Edits to a minibinder against 6,7-dimethyl-8-ribityllumazine synthase

The target is bacterial 6,7-dimethyl-8-ribityllumazine synthase.

Target sequence: MGQTELHFSDLHARASDLRLAVVAGRYNPRVADSLLEGALGALRELGLSEGQVEIFRVPGAFELPLLAKELAQIGSFDAIVCLGAVIRGDTSHFDYVCEGVTQGLMQAMLQTQVPMAFGVLTTEDEAQALARSGRNEHNKGREAALTAVEMALLQQRIRHGKPA

Starting binder sequence: MSEKADRDLFLRLLYPITMMLNPEHAPAAREEMARMLAEDLGLSEEEARRRADEFIDLIDMRELARLKARRDRDRLRELVRRAYREVRRRIQ

The two are predicted to dock like this:
């Protein structure tokens, strides 16, 4: 009671001026498309219109940091939702790809000061990835979209004055 | 056009107008803005291209580039918003 927190209805009312980019990899399409669906569903539930969301597709998760940084540098997006699936194979490349994506997005976000929500699944197999990209509250794309909006609004509050 | 649809069009135009700063991307960005105006405002192809050119001409591109380089998203948006409002006034 003594704490003010953002509620779903509060996010909806405040999101009307946001412009978001969603960047989704194509690799592992069953998982990747489900992450995208989850993210877009969350944005729709928050009241963002089609004109507030621009969708970009890239080959895979490894390409996310470059495009996210370029989009952030343009200066027209308030946050970027980054979606992809990296599923372990029989090689050690999995760890390098995952670390590269994670480090690249962190650097891009800090260098551009544009929120980049991490909706990248890194799992042992496709079954685990599908379990985390289902039609439920635990869909990683949905969670990333909600995080992106919250961070965009938090930045607006910091730049334009006192939180509500 | 509703105020929400008008806001959406403005927000969508932010991306291509900043792409105008790169000469290699500028022709495609101009065509994209014309397409958006034609589609959303019901303009002919010719009128949409004319209005896109007017929108671009109303923006001080050196100031846009400076604000982008400073990562001043608020002022960048306000610069673009003023040009957009003027074009919309001319269309109505």
């Amino acid at each position: 009671m003594g704490q003010t927190e953002l509620h779903f209805s509060d996010l909806h009312a405040r999101a009307s001026d946001l412009r978001l980019a969603v960047v989704a990899g194509r690799y592992n399409p069953r998982v990747a498309d489900s992450l995208l669906e989850g993210a877009l569903g969350a944005l729709r539930e928050l009241g963002l219109s089609e004109g507030q969301v621009e969708i970009f597709r890239v080959p895979g998760a490894f390409e996310l940091p470059l495009l996210a940084k370029e989009l952030a540098q343009i200066g027209s997006f308030d946050a970027i939702v980054c979606l992809g699936a990296v599923i372990r194979g029989d090689t050690s490349h999995f760890d390098y790809v995952c670390e590269g994506v994670t480090q690249g997005l962190m650097q891009a976000m800090l260098q551009t000061q544009v929120p980049m929500a991490f909706g990248v699944l890194t799992t042992e197999d496709e079954a685990q990835a599908l379990a985390r990209s289902g039609r439920n509250e635990h869909n990683k794309g949905r969670e990333a979209a909600l995080t992106a909006v919250e961070m965009a609004l938090l930045q607006q509050r910091i730049r334009h004055g006192k939180p509500a | 056009m509703s105020e929400k649809a008008d806001r959406d069009l403005f927000l969508r135009l932010l991306y291509p107008i900043t792409m105008m700063l790169n000469p290699e991307h500028a022709p495609a960005a101009r065509e994209e803005m014309a397409r958006m105006l034609a589609e959303d405002l019901g303009l002919s192809e010719e009128e949409a291209r004319r209005r896109a050119d007017e929108f671009i001409d109303l923006i001080d591109m050196r100031e846009l580039a400076r604000l982008k380089a400073r990562r001043d998203r608020d002022r960048l948006r306000e610069l673009v918003r003023r040009a957009y409002r003027e074009v919309r006034r001319r269309i109505q």

All structures and binding outcomes here are computer predictions, based on a model's scoring of the interface rather than on measurement.

The first variant, L14G+L76F, comes out behind the starting design in the prediction. In the starting binder, L14 on helix 1 rests against target S76, and L76 on helix 5 grazes target I74 and G75. The variant cannot be placed with confidence, so its contacts offer no explanation. The starting design remains the incumbent.

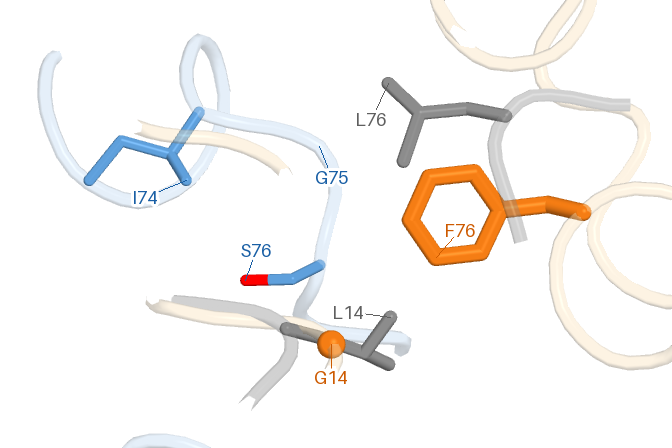
L14G+L76F near target I74, G75 and S76, with old side chains in gray, new ones in orange and target residues in blue. In every panel, a dashed line is a polar contact in that particular model; the text counts only contacts that most of the models share.

L14T+L76M is superior by the score and becomes the incumbent. Both new side chains touch only lightly, T14 at target R19 and S76, and M76 at target G75. Elsewhere, binder K68 trades packing for hydrogen bonds to the backbone of target Q73 and I74. A small shift in seating may explain the gain, which cannot be assigned to either edit alone.

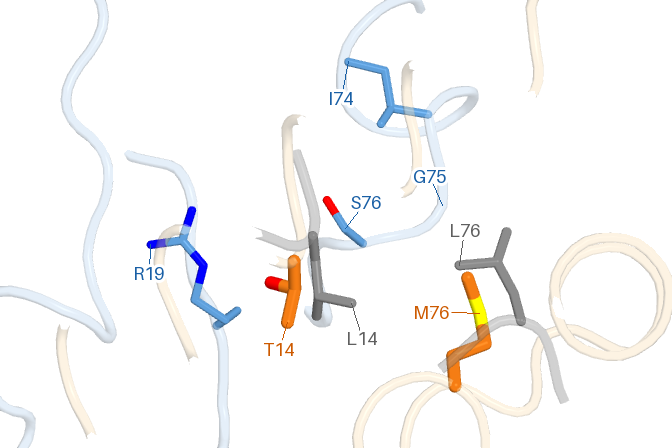
L14T+L76M, shown with target R19, I74, G75 and S76.

Y15M, on helix 1, is expected to enhance affinity greatly and is carried forward. Methionine lies against the same hydrophobic patch as tyrosine did, target F56, I74 and F77, while binder D8 and L11 gain contacts with target G51. The slimmer, flexible side chain probably fits the patch better than a rigid ring and lets the helix settle.

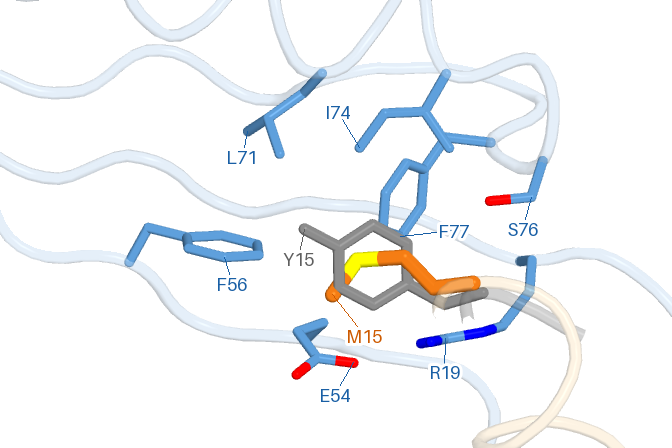
Y15M among target R19, E54, F56, L71, I74, S76 and F77.

L11F+R71K is predicted to be beneficial, and both edits join the incumbent. On helix 1, F11 retains leucine's packing on target G51 and its backbone hydrogen bond to target R19, and the larger ring also covers target D17, R19 and Q52. In the binder's loop, K71 lies against target Q113 and R159 without arginine's hydrogen bonds. Binder T14 now hydrogen-bonds to target R19. The ring's wider footprint is a plausible cause, though this variant does not separate the edits.

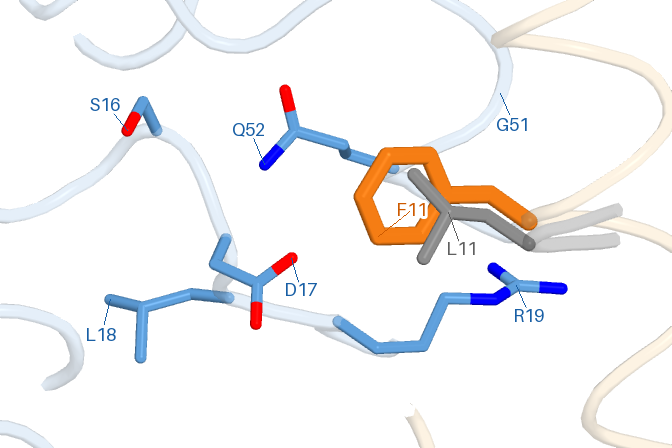
L11F beside target S16, D17, L18, R19, G51 and Q52.

With T18R, the design falls far behind in the prediction, and the edit is dropped. Binder T18, on helix 1, sits against target I74, whereas the arginine variant has no reliable placement. A long, charged side chain may be hard to accommodate at this hydrophobic spot.

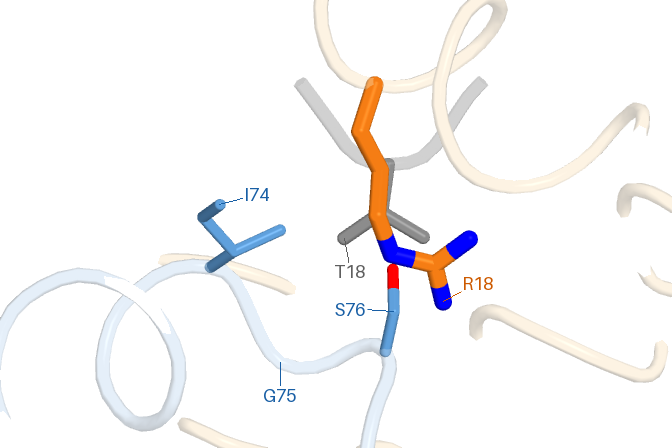
T18R with target I74, G75 and S76.

R7Q+M15G is expected to reduce affinity sharply and is set aside. Binder R7, on helix 1, hydrogen-bonds to target Q52 and the backbone of target S16, both of which glutamine only brushes. G15 gives up the packing on target F56, I74 and F77. Uncovering that patch is likely costly, and glycine can also weaken a helix, but the loss may stem from both edits.

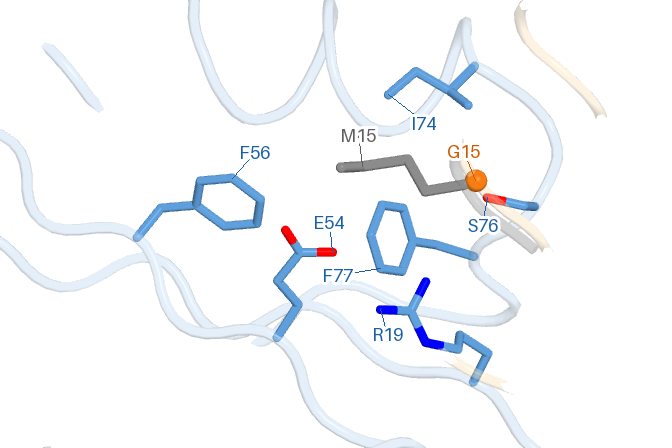
M15G with target R19, E54, F56, I74, S76 and F77.

K68Y+R77K is far inferior by the score, so the incumbent stands. Binder K68, on helix 4, donates hydrogen bonds to the backbone of target Q73 and I74. Binder R77, on helix 5, forms salt bridges with target D17 and D78 and also bonds to the D17 backbone. The variant's position on the target is uncertain, so which of these contacts fail is unknown.

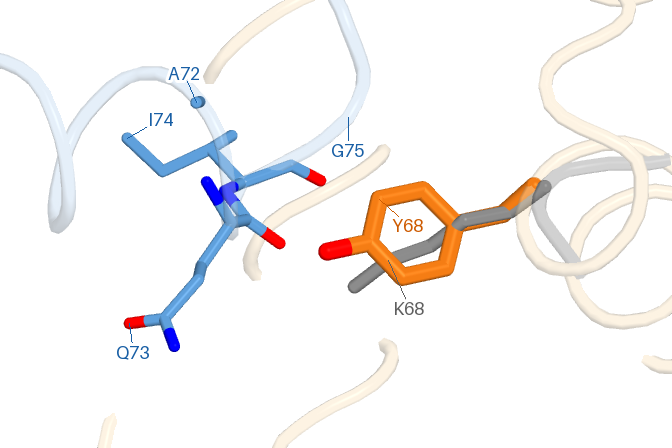
K68Y laid onto the earlier design's pose, with target A72, Q73, I74 and G75.

The prediction for T14Q is deleterious, and threonine stays. Glutamine loses the hydrogen bond to target R19 and only skims target S76, while binder R77 loses its salt bridge to target D17. Polarity alone seems insufficient here, perhaps because the longer side chain puts its polar group in the wrong place.

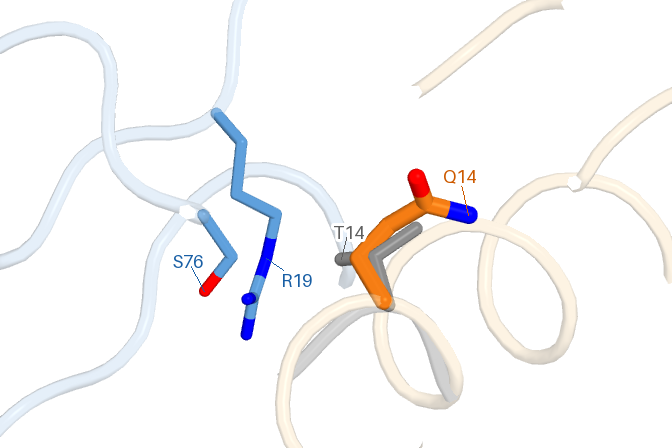
T14Q next to target R19 and S76.

K71G+R73S comes out behind in the prediction and is not kept. G71 replaces lysine's packing with a backbone hydrogen bond to target R159. On helix 5, binder R73 lies against target D78 and hydrogen-bonds to target Q155 and the backbone of target F77, while serine manages only a bond to D78. Losing arginine's reach may outweigh any relief from its repulsion with target R159, although both edits could contribute.

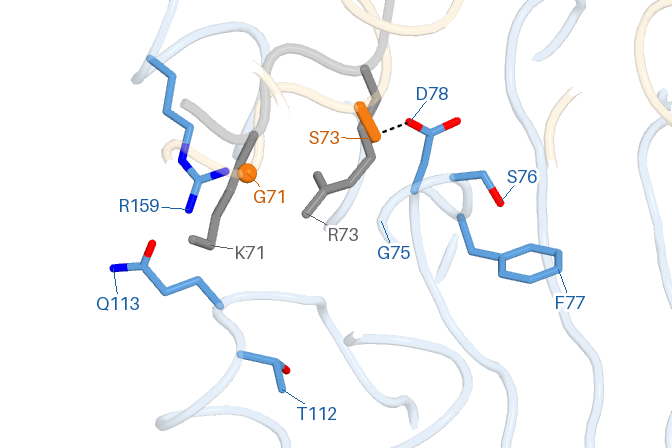
R73S+K71G with target G75, S76, F77, D78, T112, Q113 and R159.

R12E, on helix 1, is expected to reduce affinity and is discarded. Arginine hardly meets target R19 and G51, and glutamate actually packs on G51, but binder M15 loses contact with target F56. The charge reversal may disturb how the helix sits, though the local contacts do not clearly explain the result.

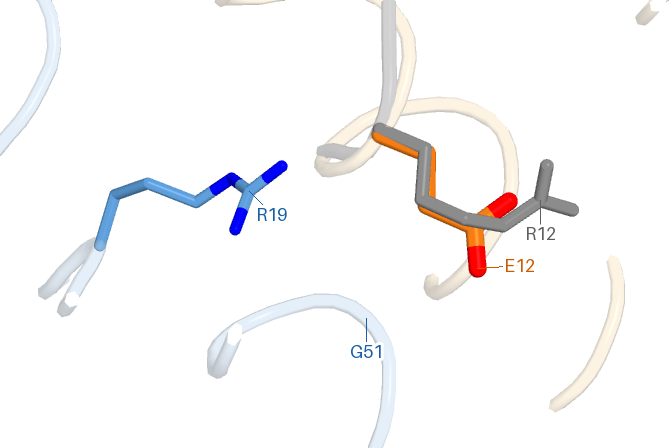
R12E near target R19 and G51.

F11G is predicted to be strongly deleterious, and the incumbent is unchanged. The ring's packing across target D17, R19, G51 and Q52 dwindles to faint contact with R19 and G51. Binder R7 and T14 also lose their hydrogen bonds to target S16 and R19, respectively. This single edit suggests that F11 both fills space and steadies its neighbors on the helix.

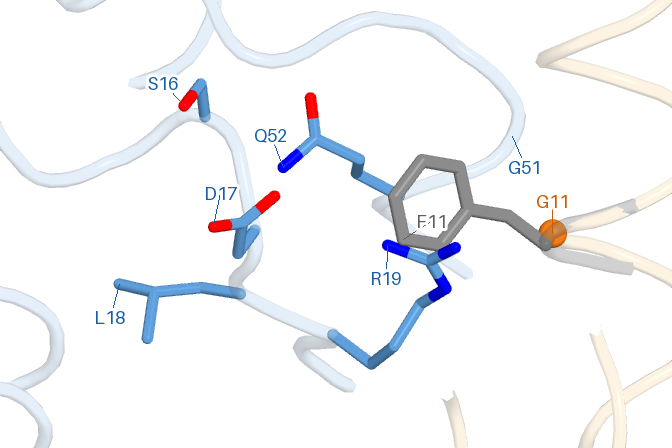
F11G with target S16, D17, L18, R19, G51 and Q52.

By the score, R7M+K71D is inferior, and neither edit is retained. Methionine cannot replace the hydrogen bonds from binder R7 to target S16 and Q52, and it only grazes target S49. D71 makes a backbone hydrogen bond to target R159, but no salt bridge despite the opposite charges. The lost bonds at position 7 are a possible cause, not an isolated one.

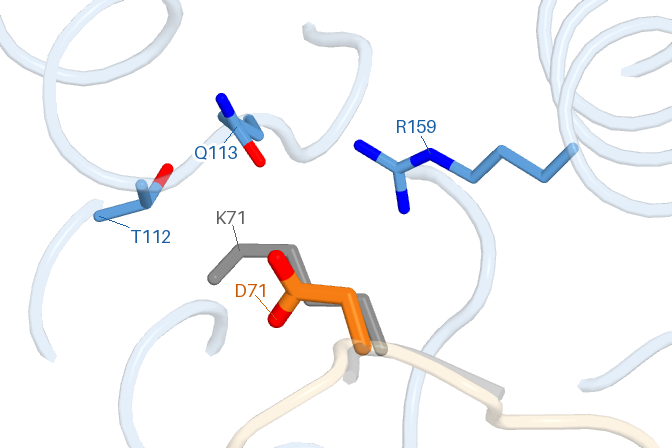
K71D beside target T112, Q113 and R159.

T14F lands far behind the incumbent in the prediction and is dropped. The ring packs on target S76 but cannot hydrogen-bond to target R19, and next door binder M15 comes away from target F56. Bulk at position 14 may hold helix 1 off the hydrophobic patch.

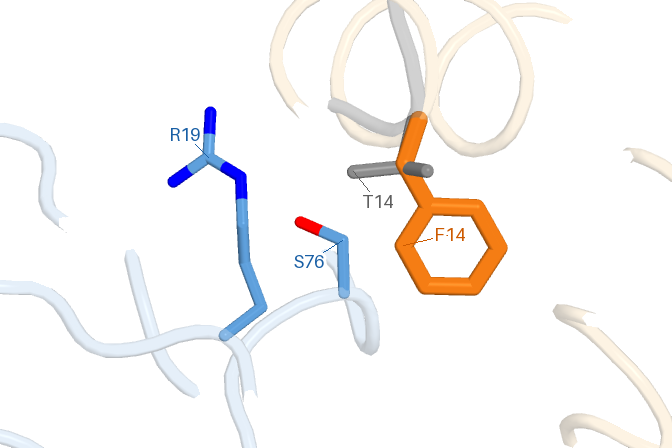
T14F with target R19 and S76.

For T14H+R73F, a large reduction in affinity is expected, so the incumbent holds. H14 presses against target R19 without threonine's hydrogen bond. F73 packs on target G75, D78 and V114 but lacks arginine's bonds to target F77 and Q155. Both positions exchange polar bonds for ring packing, apparently a poor trade, though their shares of the loss are unknown.

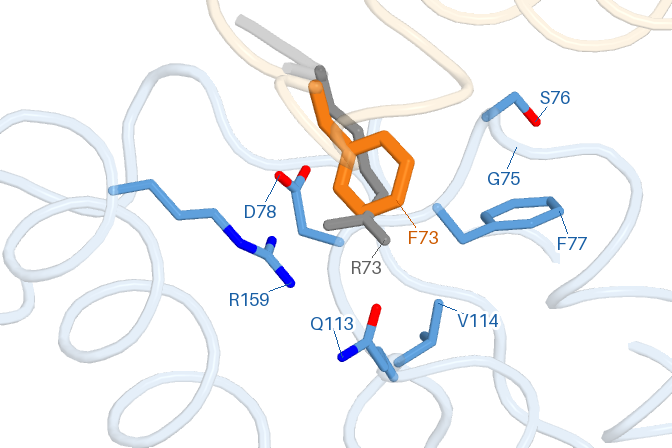
R73F with target G75, S76, F77, D78, Q113, V114 and R159.

K68Y on its own is inferior by the score, and lysine stays. Tyrosine keeps a hydrogen bond to the backbone of target Q73 and packs on target G75, but loses the bond to target I74. Lysine's amine probably suits these carbonyls at the end of a target helix better than a hydroxyl does. The steeper fall with K68Y+R77K suggests that R77K carries a cost too, at least alongside tyrosine.

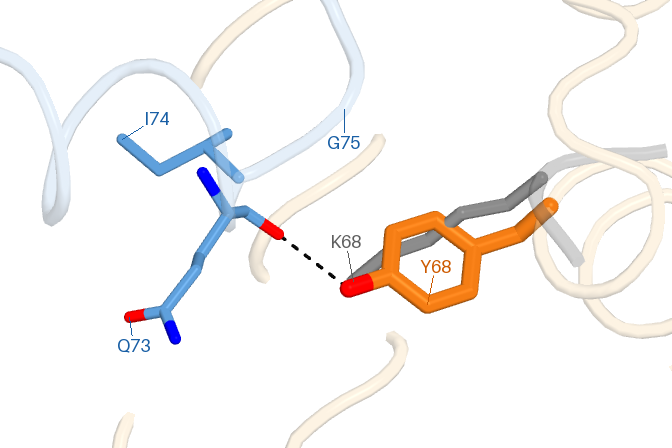
K68Y near target Q73, I74 and G75.

T14S+D72H is predicted to be deleterious and is not adopted. Serine has a hydroxyl but makes only slight contact with target R19 and S76, so threonine's methyl may help orient the hydrogen bond to R19. In the binder's loop, H72 still packs on target H160 but loses aspartate's hydrogen bond to it. Either loss could account for the outcome.

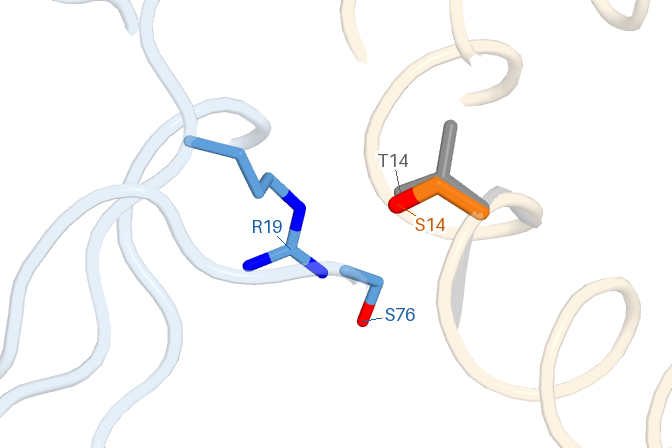
T14S with target R19 and S76.

K71G alone is predicted to be neutral, and the incumbent keeps its lysine. Packing on target Q113 and R159 gives way to a backbone hydrogen bond to R159, and binder R73 gains a salt bridge with target D78. The side chain at 71 thus appears dispensable. This points to R73S as the main liability in K71G+R73S, and to L11F as the likelier source of the gain in L11F+R71K.

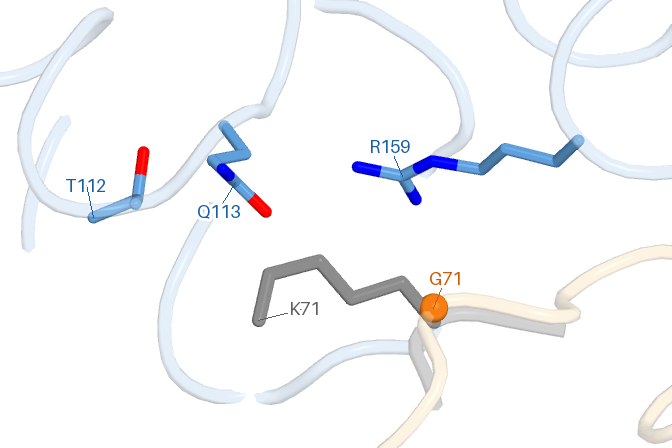
K71G with target T112, Q113 and R159.

F11Q comes out behind in the prediction and is not kept. Glutamine preserves the backbone hydrogen bond to target R19 and packs on target G51 and Q52, but no longer covers target D17 and R19. Binder T14 again loses its bond to R19. The penalty is smaller than with glycine, consistent with a site that rewards broad coverage.

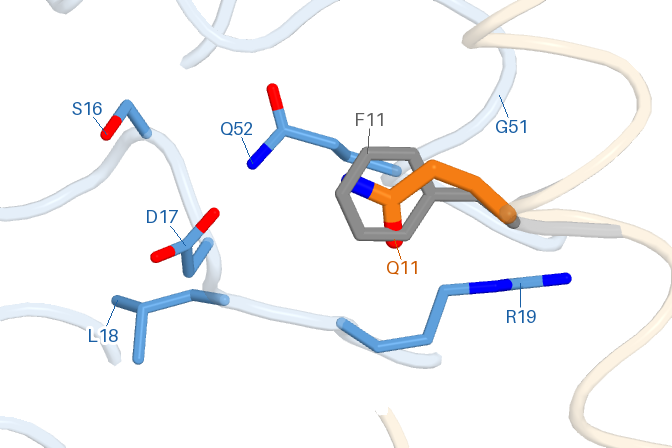
F11Q beside target S16, D17, L18, R19, G51 and Q52.

The best design overall is the incumbent, which carries L11F+L14T+Y15M+R71K+L76M. It is far superior to the start by the score, and its interface is predicted with confidence.

Final binder sequence: MSEKADRDLFFRLTMPITMMLNPEHAPAAREEMARMLAEDLGLSEEEARRRADEFIDLIDMRELARLKARKDRDRMRELVRRAYREVRRRIQ

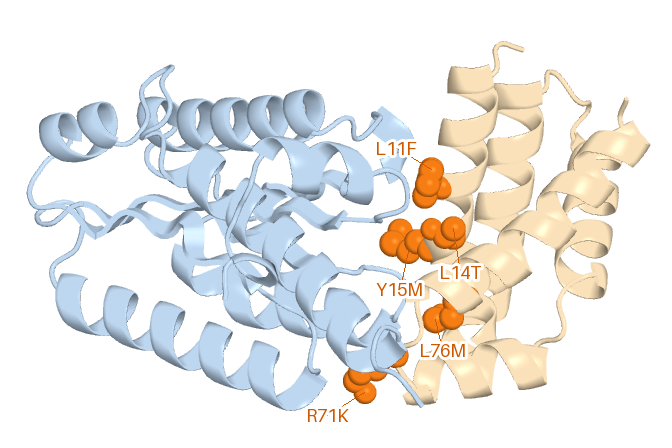
The whole final complex, with the target in pale blue, the binder in pale orange and side chains that differ from the start as orange spheres.

The predictions favor a binder whose helix 1 fits closely against this target. Binder position 15 needs a flexible hydrophobic side chain, here methionine, on target F56, I74 and F77. Position 11 does best with an aromatic ring spanning target D17, R19, G51 and Q52. Position 14 prefers a small, branched hydroxyl side chain that can bond to target R19, and position 18 favors threonine over arginine against target I74.

Around this core, the predictions favor keeping binder K68 on the backbone of target Q73 and I74, R73 reaching target F77 and Q155, and R12 rather than glutamate. Paired edits give weaker support for binder R7 at target S16 and Q52, D72 at target H160, and R77 between target D17 and D78. Binder position 71 tolerates glycine. The changes to avoid are glycine at 11 and probably 15, long or bulky side chains at 14, and rings that displace hydrogen bonds, since added packing does not by itself improve predicted binding.